# Designing a minibinder for an IS200-like transposase domain

The target is a transposase IS200-like domain-containing protein from the Patescibacteria group.

Target sequence: MSLPRFNEESYCHFITTKTFRNKRIFRDERCREITLHDVDFYRKKIGFKLLGYCIMADHVHMIVWWNTDEKPELTISKIMHDIKGASAKHLSDYFYPGGQGLNALPGNKRGIQAPPTLHNGIPTRYGIKIWQSSFYDFNIYSDKKFREKLNYIHWNPVRAGLCTKPEDWQWSSCRFYEFGEPGTLHIDTI

Starting binder sequence: MSEVERRFRELLERAVERGLITREEAEELAERLSPEQRREAVRMAGFGTYAAVVLAKKFLEELR

Folding the sequences together gives this model.
């Protein structure tokens, strides 16, 4: 196992993306599973490296890296666009099987039959809105800062009262770094 | 005792407590890793105990 050595020429991105209106859709374990599956899919498809993550009730943290010499046109915006787009669709389908969420909006005159589910999906006049339209992006240029951000996201569930120890939250990379246990989402080493 | 050596010993104790290495492996690592290798293992421990143990065992394999 190798861990990254970061500097101004090789740095990673600390990402936070929040749910629309900070709704706690990830209290539903299935929503966590759907979202992390899409992250893993695009990790493999795009070829970026995932160095850490934590999914909270209303936001997701990720630490992302790729070799810019190998992928000079790749941007964090492209990565996040693909992940948020796919997960929004799959979460919407979970909340409204058969696609009725988009067709249930005012101004859409197509007949919609599927009722709202008991899940935490949030219909809007523009369809089911899952994510806020933007994301927080912080560049990590040093191993020290990487450790600080990794520790921050691993402790977030404890600070939120979701567990008493970081390693008890199965929806982060903590158990991989502390115990070598595979989590729901594969962690890359570079 | 230096700060690096203190942190290295803490790493080894934590690794034994978590079952990632045996007491015997911890003693061998403490005996055989160079100061530079201990510093690198301590740096890796900032990411997590397992990550540091994997690196430390790799160093030991190279010494064999």
């Amino acid at each position: 196992m190798s861990l990254p050595r970061f500097n101004e020429e090789s740095y990673c991105h600390f990402i936070t993306t929040k749910t629309f209106r900070n709704k706690r859709i990830f209290r539903d374990e299935r929503c966590r599973e759907i979202t992390l599956h899409d992250v893993d899919f695009y990790r493999k498809k795009i070829g970026f490296k995932l160095l850490g993550y934590c999914i909270m009730a209303d936001h997701v943290h990720m630490i992302v890296w790729w070799n810019t010499d190998e992928k000079p046109e790749l941007t964090i915006s492209k990565i996040m666009h693909d992940i948020k787009g796919a997960s929004a669709k799959h979460l919407s389908d979970y909340f409204y099987p058969g696609g009725q969420g988009l067709n249930a909006l005012p101004g859409n005159k197509r007949g919609i039959q599927a009722p709202p589910t008991l899940h935490n999906g949030i219909p809007t006049r523009y369809g089911i809105k899952i994510w806020q339209s933007s994301f927080y992006d912080f560049n990590i240029y040093s191993d020290k800062k990487f450790r600080e951000k990794l520790n921050y996201i691993h402790w977030n569930p404890v600070r939120a009262g979701l567990c008493t120890k970081p390693e008890d939250w199965q929806w982060s990379s903590c158990r991989f770094y502390e115990f070598g246990e595979p989590g729901t989402l594969h962690i890359d080493t570079i | 005792m230096s700060e690096v050596e203190r942190r290295f010993r803490e790493l080894l104790e934590r690794a034994v407590e978590r079952g990632l290495i045996t007491r015997e492996e911890a003693e061998e690592l403490a005996e055989r890793l160079s100061p530079e290798q201990r510093r690198e293992a301590v740096r890796m421990a900032g990411f997590g105990t397992y990550a540091a143990v994997v690196l430390a065992k790799k160093f030991l394999e190279e010494l064999r």

All structures and binding effects described here are computed, not measured.

## The target's E178 and F179

What happens when the binder receives R18N and Y50R together? The pair is expected to reduce affinity relative to the starting design, which remains the reference, meaning the best design so far. In binder helix 1, R18 forms a salt bridge with target E178 and rests against F179. In helix 4, Y50 lies against target E178, F179 and G180. The variant cannot be placed reliably on the target, so its contacts are unknown, and neither replacement can be blamed alone.

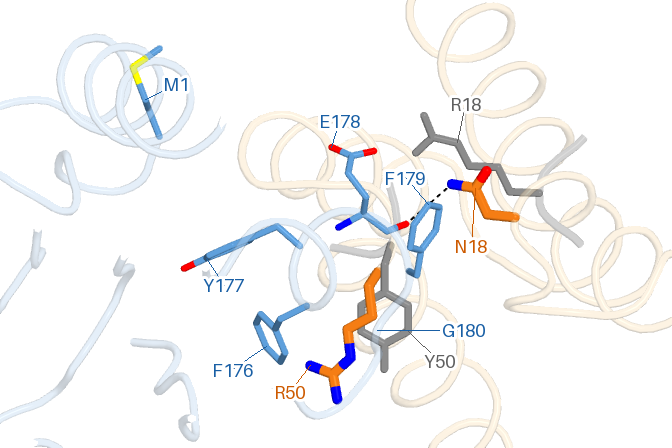
R18N and Y50R near target Y177, E178, F179 and G180, with old side chains gray, new ones orange and target residues blue. Dashes in these pictures mark polar contacts in a single prediction; some don't hold up in repeat predictions, and the text doesn't count them.

## The patch around target L3, R147 and Y177

How does the binder fare with F47I in helix 3 and A51L in helix 4? The modelled interface improves greatly, and this variant becomes the reference. I47 keeps the phenylalanine's contacts with target L3, F146, R147 and Y177, losing L150. L51 packs against target M1 and Y177, which alanine only grazes, and binder T49 gains packing against target E178. A compact branched side chain may fit position 47 better than a ring, but this trial cannot divide the credit.

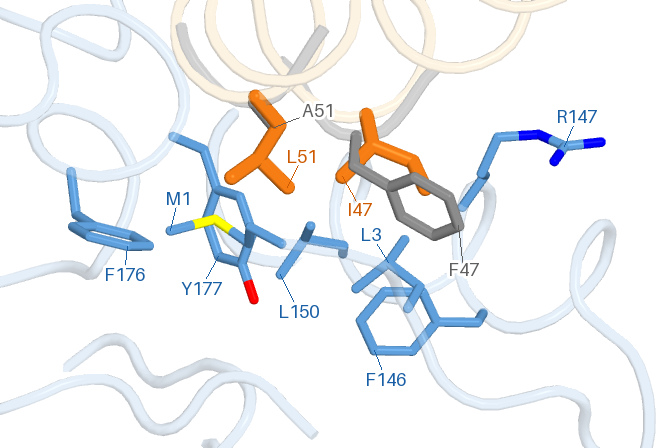
F47I and A51L with target M1, L3, F146, R147, L150 and Y177.

What if helix 3 takes two aromatic rings, through M44F and I47F? The result is expected to be a much weaker binder. F44 touches target L3 just as methionine does. F47 keeps target F146 and R147 but exchanges L3 and Y177 for P4, while binder T49 loses its packing against target E178. The neighbouring rings may crowd each other and pull position 47 off its patch.

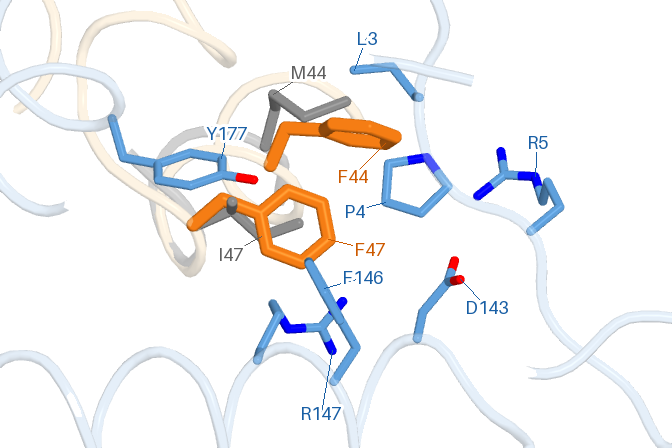
M44F and I47F with target L3, P4, F146, R147 and Y177.

## The flanks at target F179 and M1

Does combining R18Y with K58R, in helix 4, change anything? Predicted affinity stays about the same, and the reference is kept. Y18 trades the salt bridge to target E178 for a hydrogen bond and lies against both E178 and F179. R58, like the lysine, only skims the target. Elsewhere, binder Y50 gains a backbone hydrogen bond with target E178, while binder L20 and I47 lose target F179 and F146, respectively.

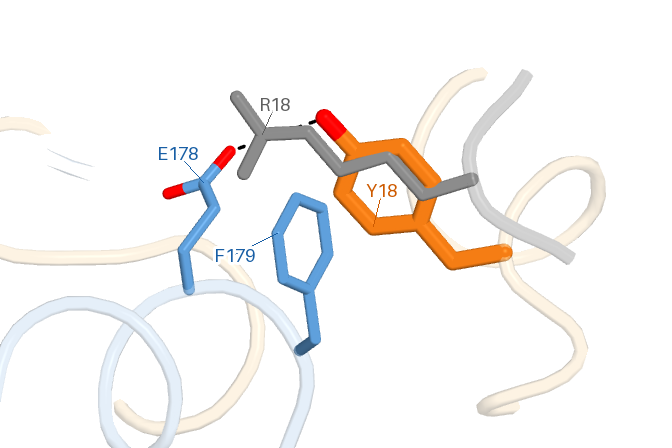
R18Y beside target E178 and F179.

What does K58R do alone? It is expected to hurt. Either positively charged side chain makes only glancing contact with target M1, so the local contacts offer little explanation, although binder T49 loses its packing against target E178. By comparison, R18Y probably offsets this cost in the preceding trial.

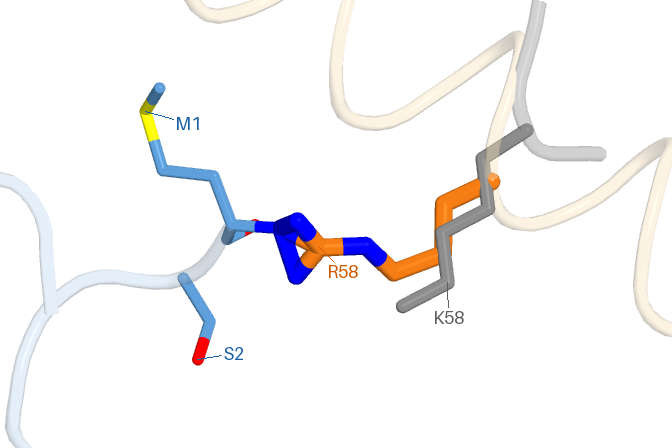
K58R near target M1 and S2.

## Around target D143, R147 and E178

Can the binder's hydrophobic position 47 take a charge, as in I47R? This replacement is expected to reduce affinity. Arginine forms a salt bridge with target D143 and reaches P4, but gives up isoleucine's contact with Y177. Binder K58 settles against target M1, while T49 packing is again lost. The salt bridge may not repay the cost of putting a positive charge among nonpolar groups and beside target R147.

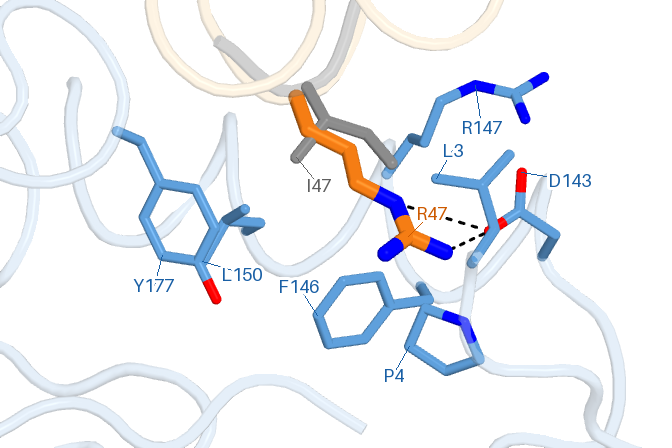
I47R with target L3, P4, D143, R147 and Y177.

What follows from T49F at the start of binder helix 4? The modelled interface deteriorates sharply. T49 makes a backbone hydrogen bond with target Y177, and both hydrogen-bonds to and packs against E178. With F49, no dependable bound arrangement emerges. Phenylalanine lacks threonine's hydroxyl, and its bulk may keep the two backbones apart.

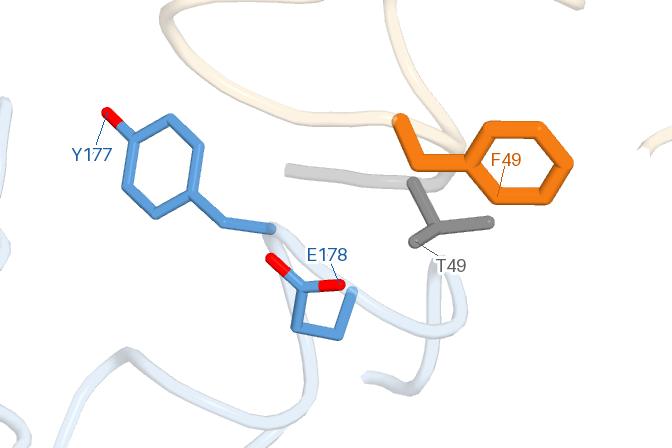
T49F beside target Y177 and E178.

How does a charge reversal in helix 3, R43E, work alongside K58R? This variant is expected to be a weaker binder. R43 brushes target D143 and R147, whereas E43 brushes only R147. R58 now rests on target M1, and binder L20 loses target F179. Since K58R is already unfavorable alone, the trial says little about E43.

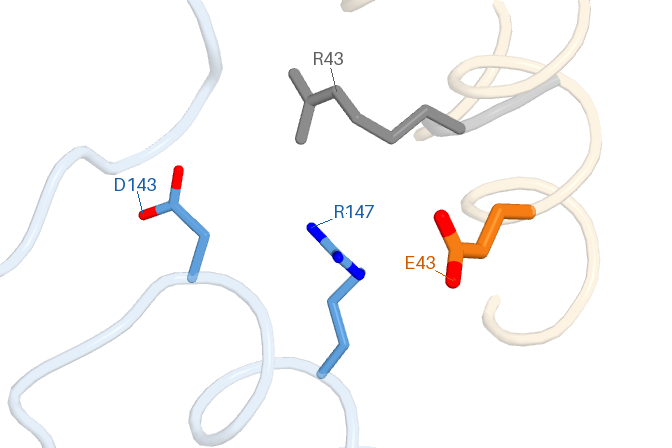
R43E near target D143 and R147.

## The surface from target F176 to G180

What is the effect of shortening a binder loop residue with L20A? Affinity is expected to fall. Leucine lies against target F179, while alanine has no consistent partner. Binder R18 and Y50 gain contacts with target E178, but T49 loses its packing there. The result suggests that nonpolar cover for the F179 ring is useful, even when it comes from a loop.

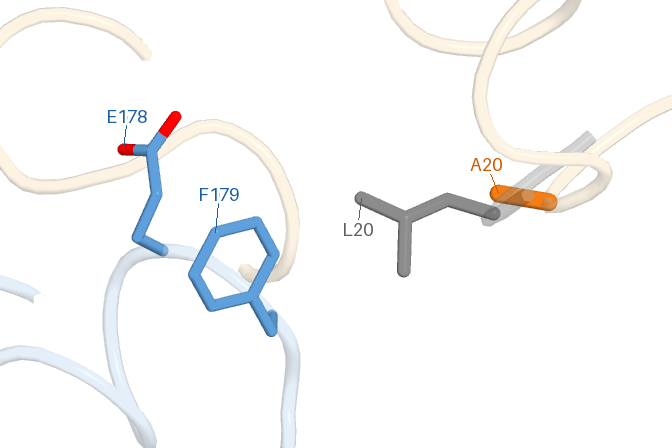
L20A near target E178 and F179.

How does Y50R behave as a single replacement? It is expected to hurt badly. In the reference, Y50 spreads across target F176, F179 and G180, and its backbone hydrogen-bonds with Y177. The arginine variant has no trustworthy placement to compare. A flexible, charged side chain is probably a poor substitute for a flat ring on this aromatic surface.

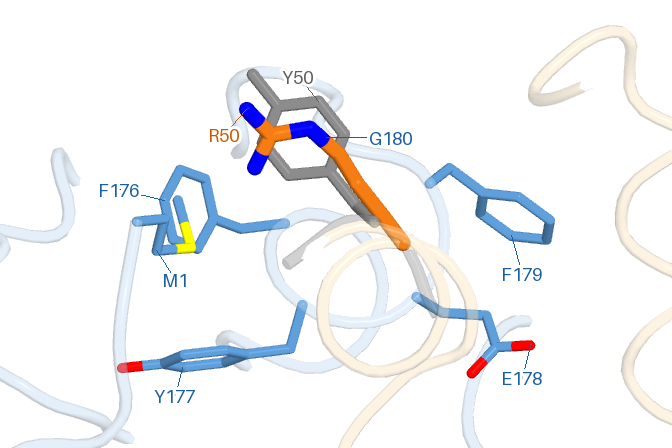
Y50R with target F176, Y177, F179 and G180.

## The rim at target R5 and D143

What comes of pairing R43E with M44R in helix 3? Together they are expected to enhance affinity, and both enter the reference. Position 43 still grazes target R147 but no longer D143. Position 44 gives up packing against target L3 and brings a positive charge near R5. Binder I47 gains target L150, binder L51 shifts from target M1 to T189, and some contacts with target E178 disappear. E43 may complement the charge of target R147, but these mixed changes do not clearly explain the gain, and neither replacement is tested alone.

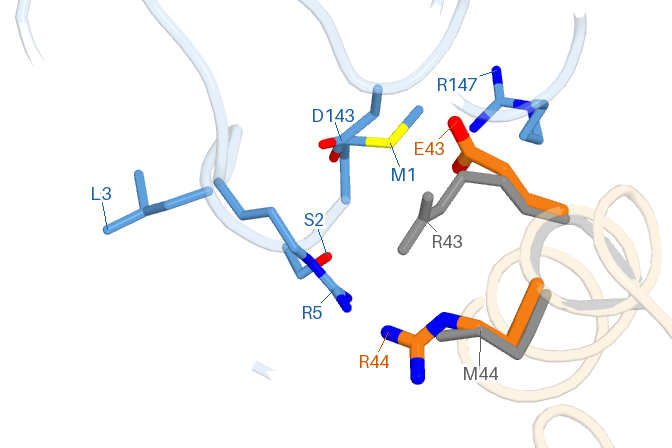
R43E and M44R with target L3, R5, D143 and R147.

## The backbone and side chains around target Y177

What if L51A returns this helix 4 position to alanine? The modelled interface improves, making this the new reference. Leucine packs against target Y177 and T189; alanine touches Y177 and I190 and makes a backbone hydrogen bond with Y177. Binder Y50 gains a backbone bond with target E178, and binder R44 is no longer close to target R5. Against that, binder T49 loses its bond with target Y177, and I47 loses target F146. In this version of the binder, the smaller side chain may let helix 4 seat more comfortably.

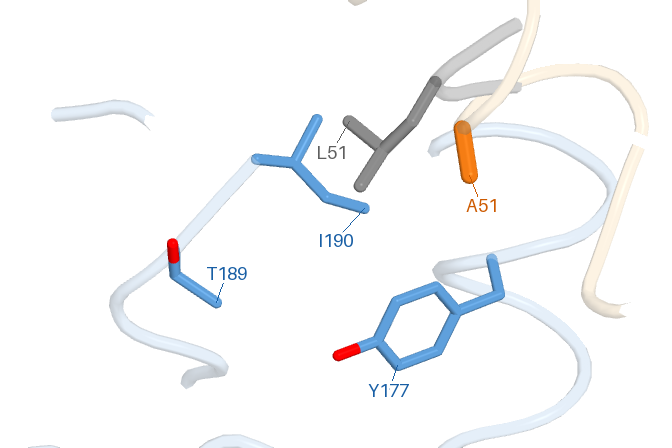
L51A with target Y177, T189 and I190.

How does the binder respond to trimming two side chains, with I47A and Y50F? The pair is expected to reduce affinity greatly. A47 keeps target R147 but loses L150 and Y177. F50, lacking the hydroxyl, still covers target F176, F179 and G180 but loses E178. Backbone hydrogen bonds also shift: binder E43 and T49 gain them, while G46 loses its bond to target N151. Lost packing at position 47 is a plausible cause, though Y50F may contribute.

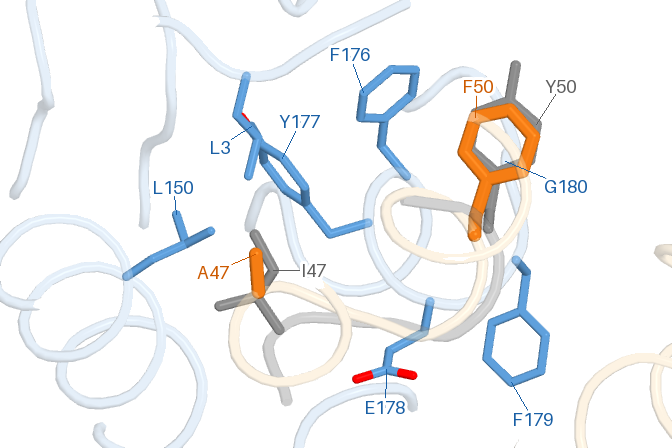
I47A and Y50F with target L150, F176, Y177, E178 and F179.

What about enlarging two residues, with G48N in the loop before helix 4 and V54Y within that helix? A far weaker binder is expected. In the reference, G48 sits lightly beside target Y177 and E178, and V54 touches I190. The variant's position on the target is too uncertain to assign contacts. The turn may need glycine's flexibility, or tyrosine may be too large at position 54.

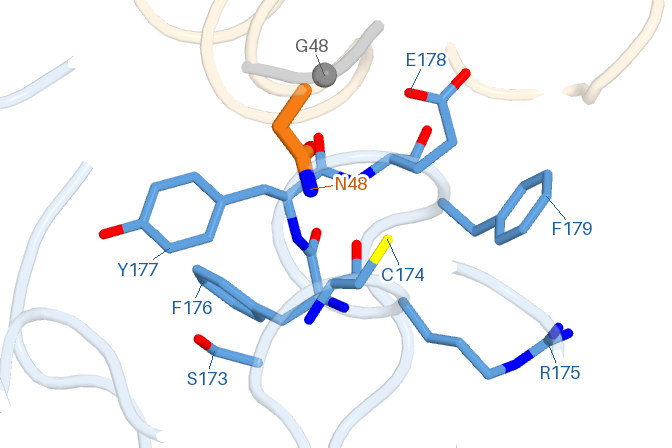
G48N, with the variant overlaid on the reference's pose, near target F176, Y177 and E178.

Where do E43K and A51N together leave the binder? The modelled interface deteriorates markedly. K43, like the glutamate, scarcely reaches target R147. N51 keeps alanine's packing and backbone bond with target Y177 and exchanges I190 for M1. These modest shifts do not explain so large a loss. Repulsion between lysine and target R147, or partial burial of a polar amide, could be responsible.

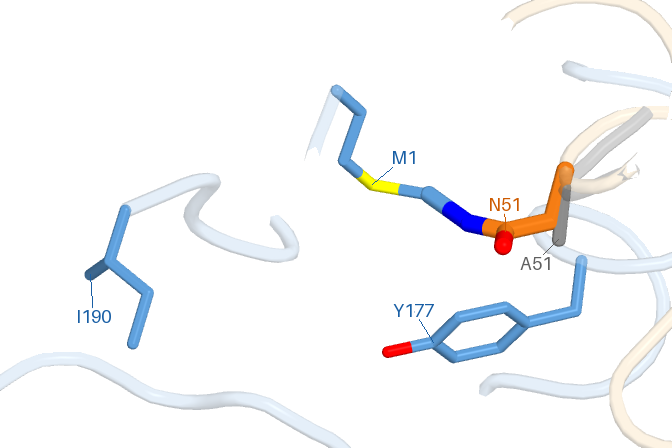
A51N with target M1, Y177 and I190.

What does R18Y in helix 1 do by itself? It is expected to help, and it joins the reference. Tyrosine keeps arginine's packing against target E178 and F179, while a hydrogen bond to E178 replaces the salt bridge and the bond to that residue's backbone. Binder T49 regains its backbone bond with target Y177 and its packing against E178. Tyrosine may suit this site by offering both a ring for F179 and a hydroxyl for E178.

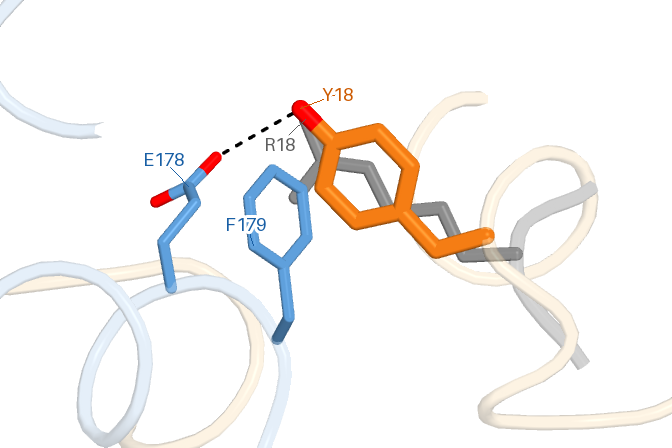
R18Y with target E178 and F179.

## The whole interface

The best design overall carries R18Y, R43E, M44R and F47I, with position 51 back at its starting alanine. It is expected to be a much stronger binder than the starting design, and its interface is predicted with confidence.

Final binder sequence: MSEVERRFRELLERAVEYGLITREEAEELAERLSPEQRREAVERAGIGTYAAVVLAKKFLEELR

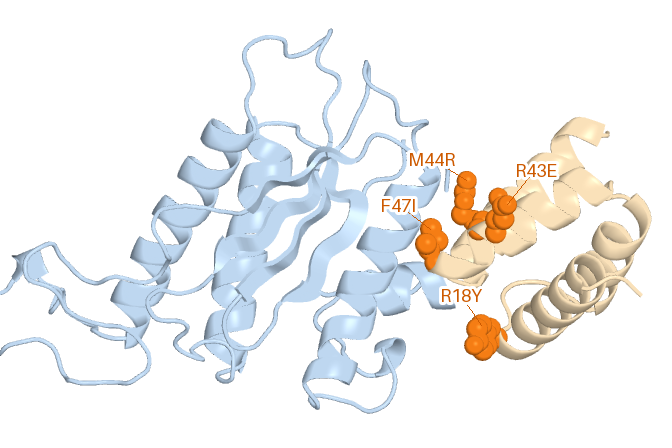
The final complex, with the target pale blue, the binder pale orange and side chains that differ from the start as orange spheres.

The predictions favor a binder that holds the start of helix 4 against the backbone of target Y177 and E178. That segment does best with a small, hydroxyl-bearing threonine at 49, an aromatic tyrosine at 50 covering target F176, F179 and G180, and, in the final setting, alanine at 51. Nearby, a medium-sized hydrophobic isoleucine at 47 meets target R147, L150 and Y177, and the backbone of binder G46 bonds to target N151.

At the edges, the predictions favor binder Y18 and L20 near target F179, E43 and R44 as a pair, and lysine over arginine at 58. They disfavor arginine at 47 or 50 and a bulky ring at 49. They also argue against the combinations M44F with I47F, I47A with Y50F, G48N with V54Y, and E43K with A51N, without settling which member of each pair is responsible.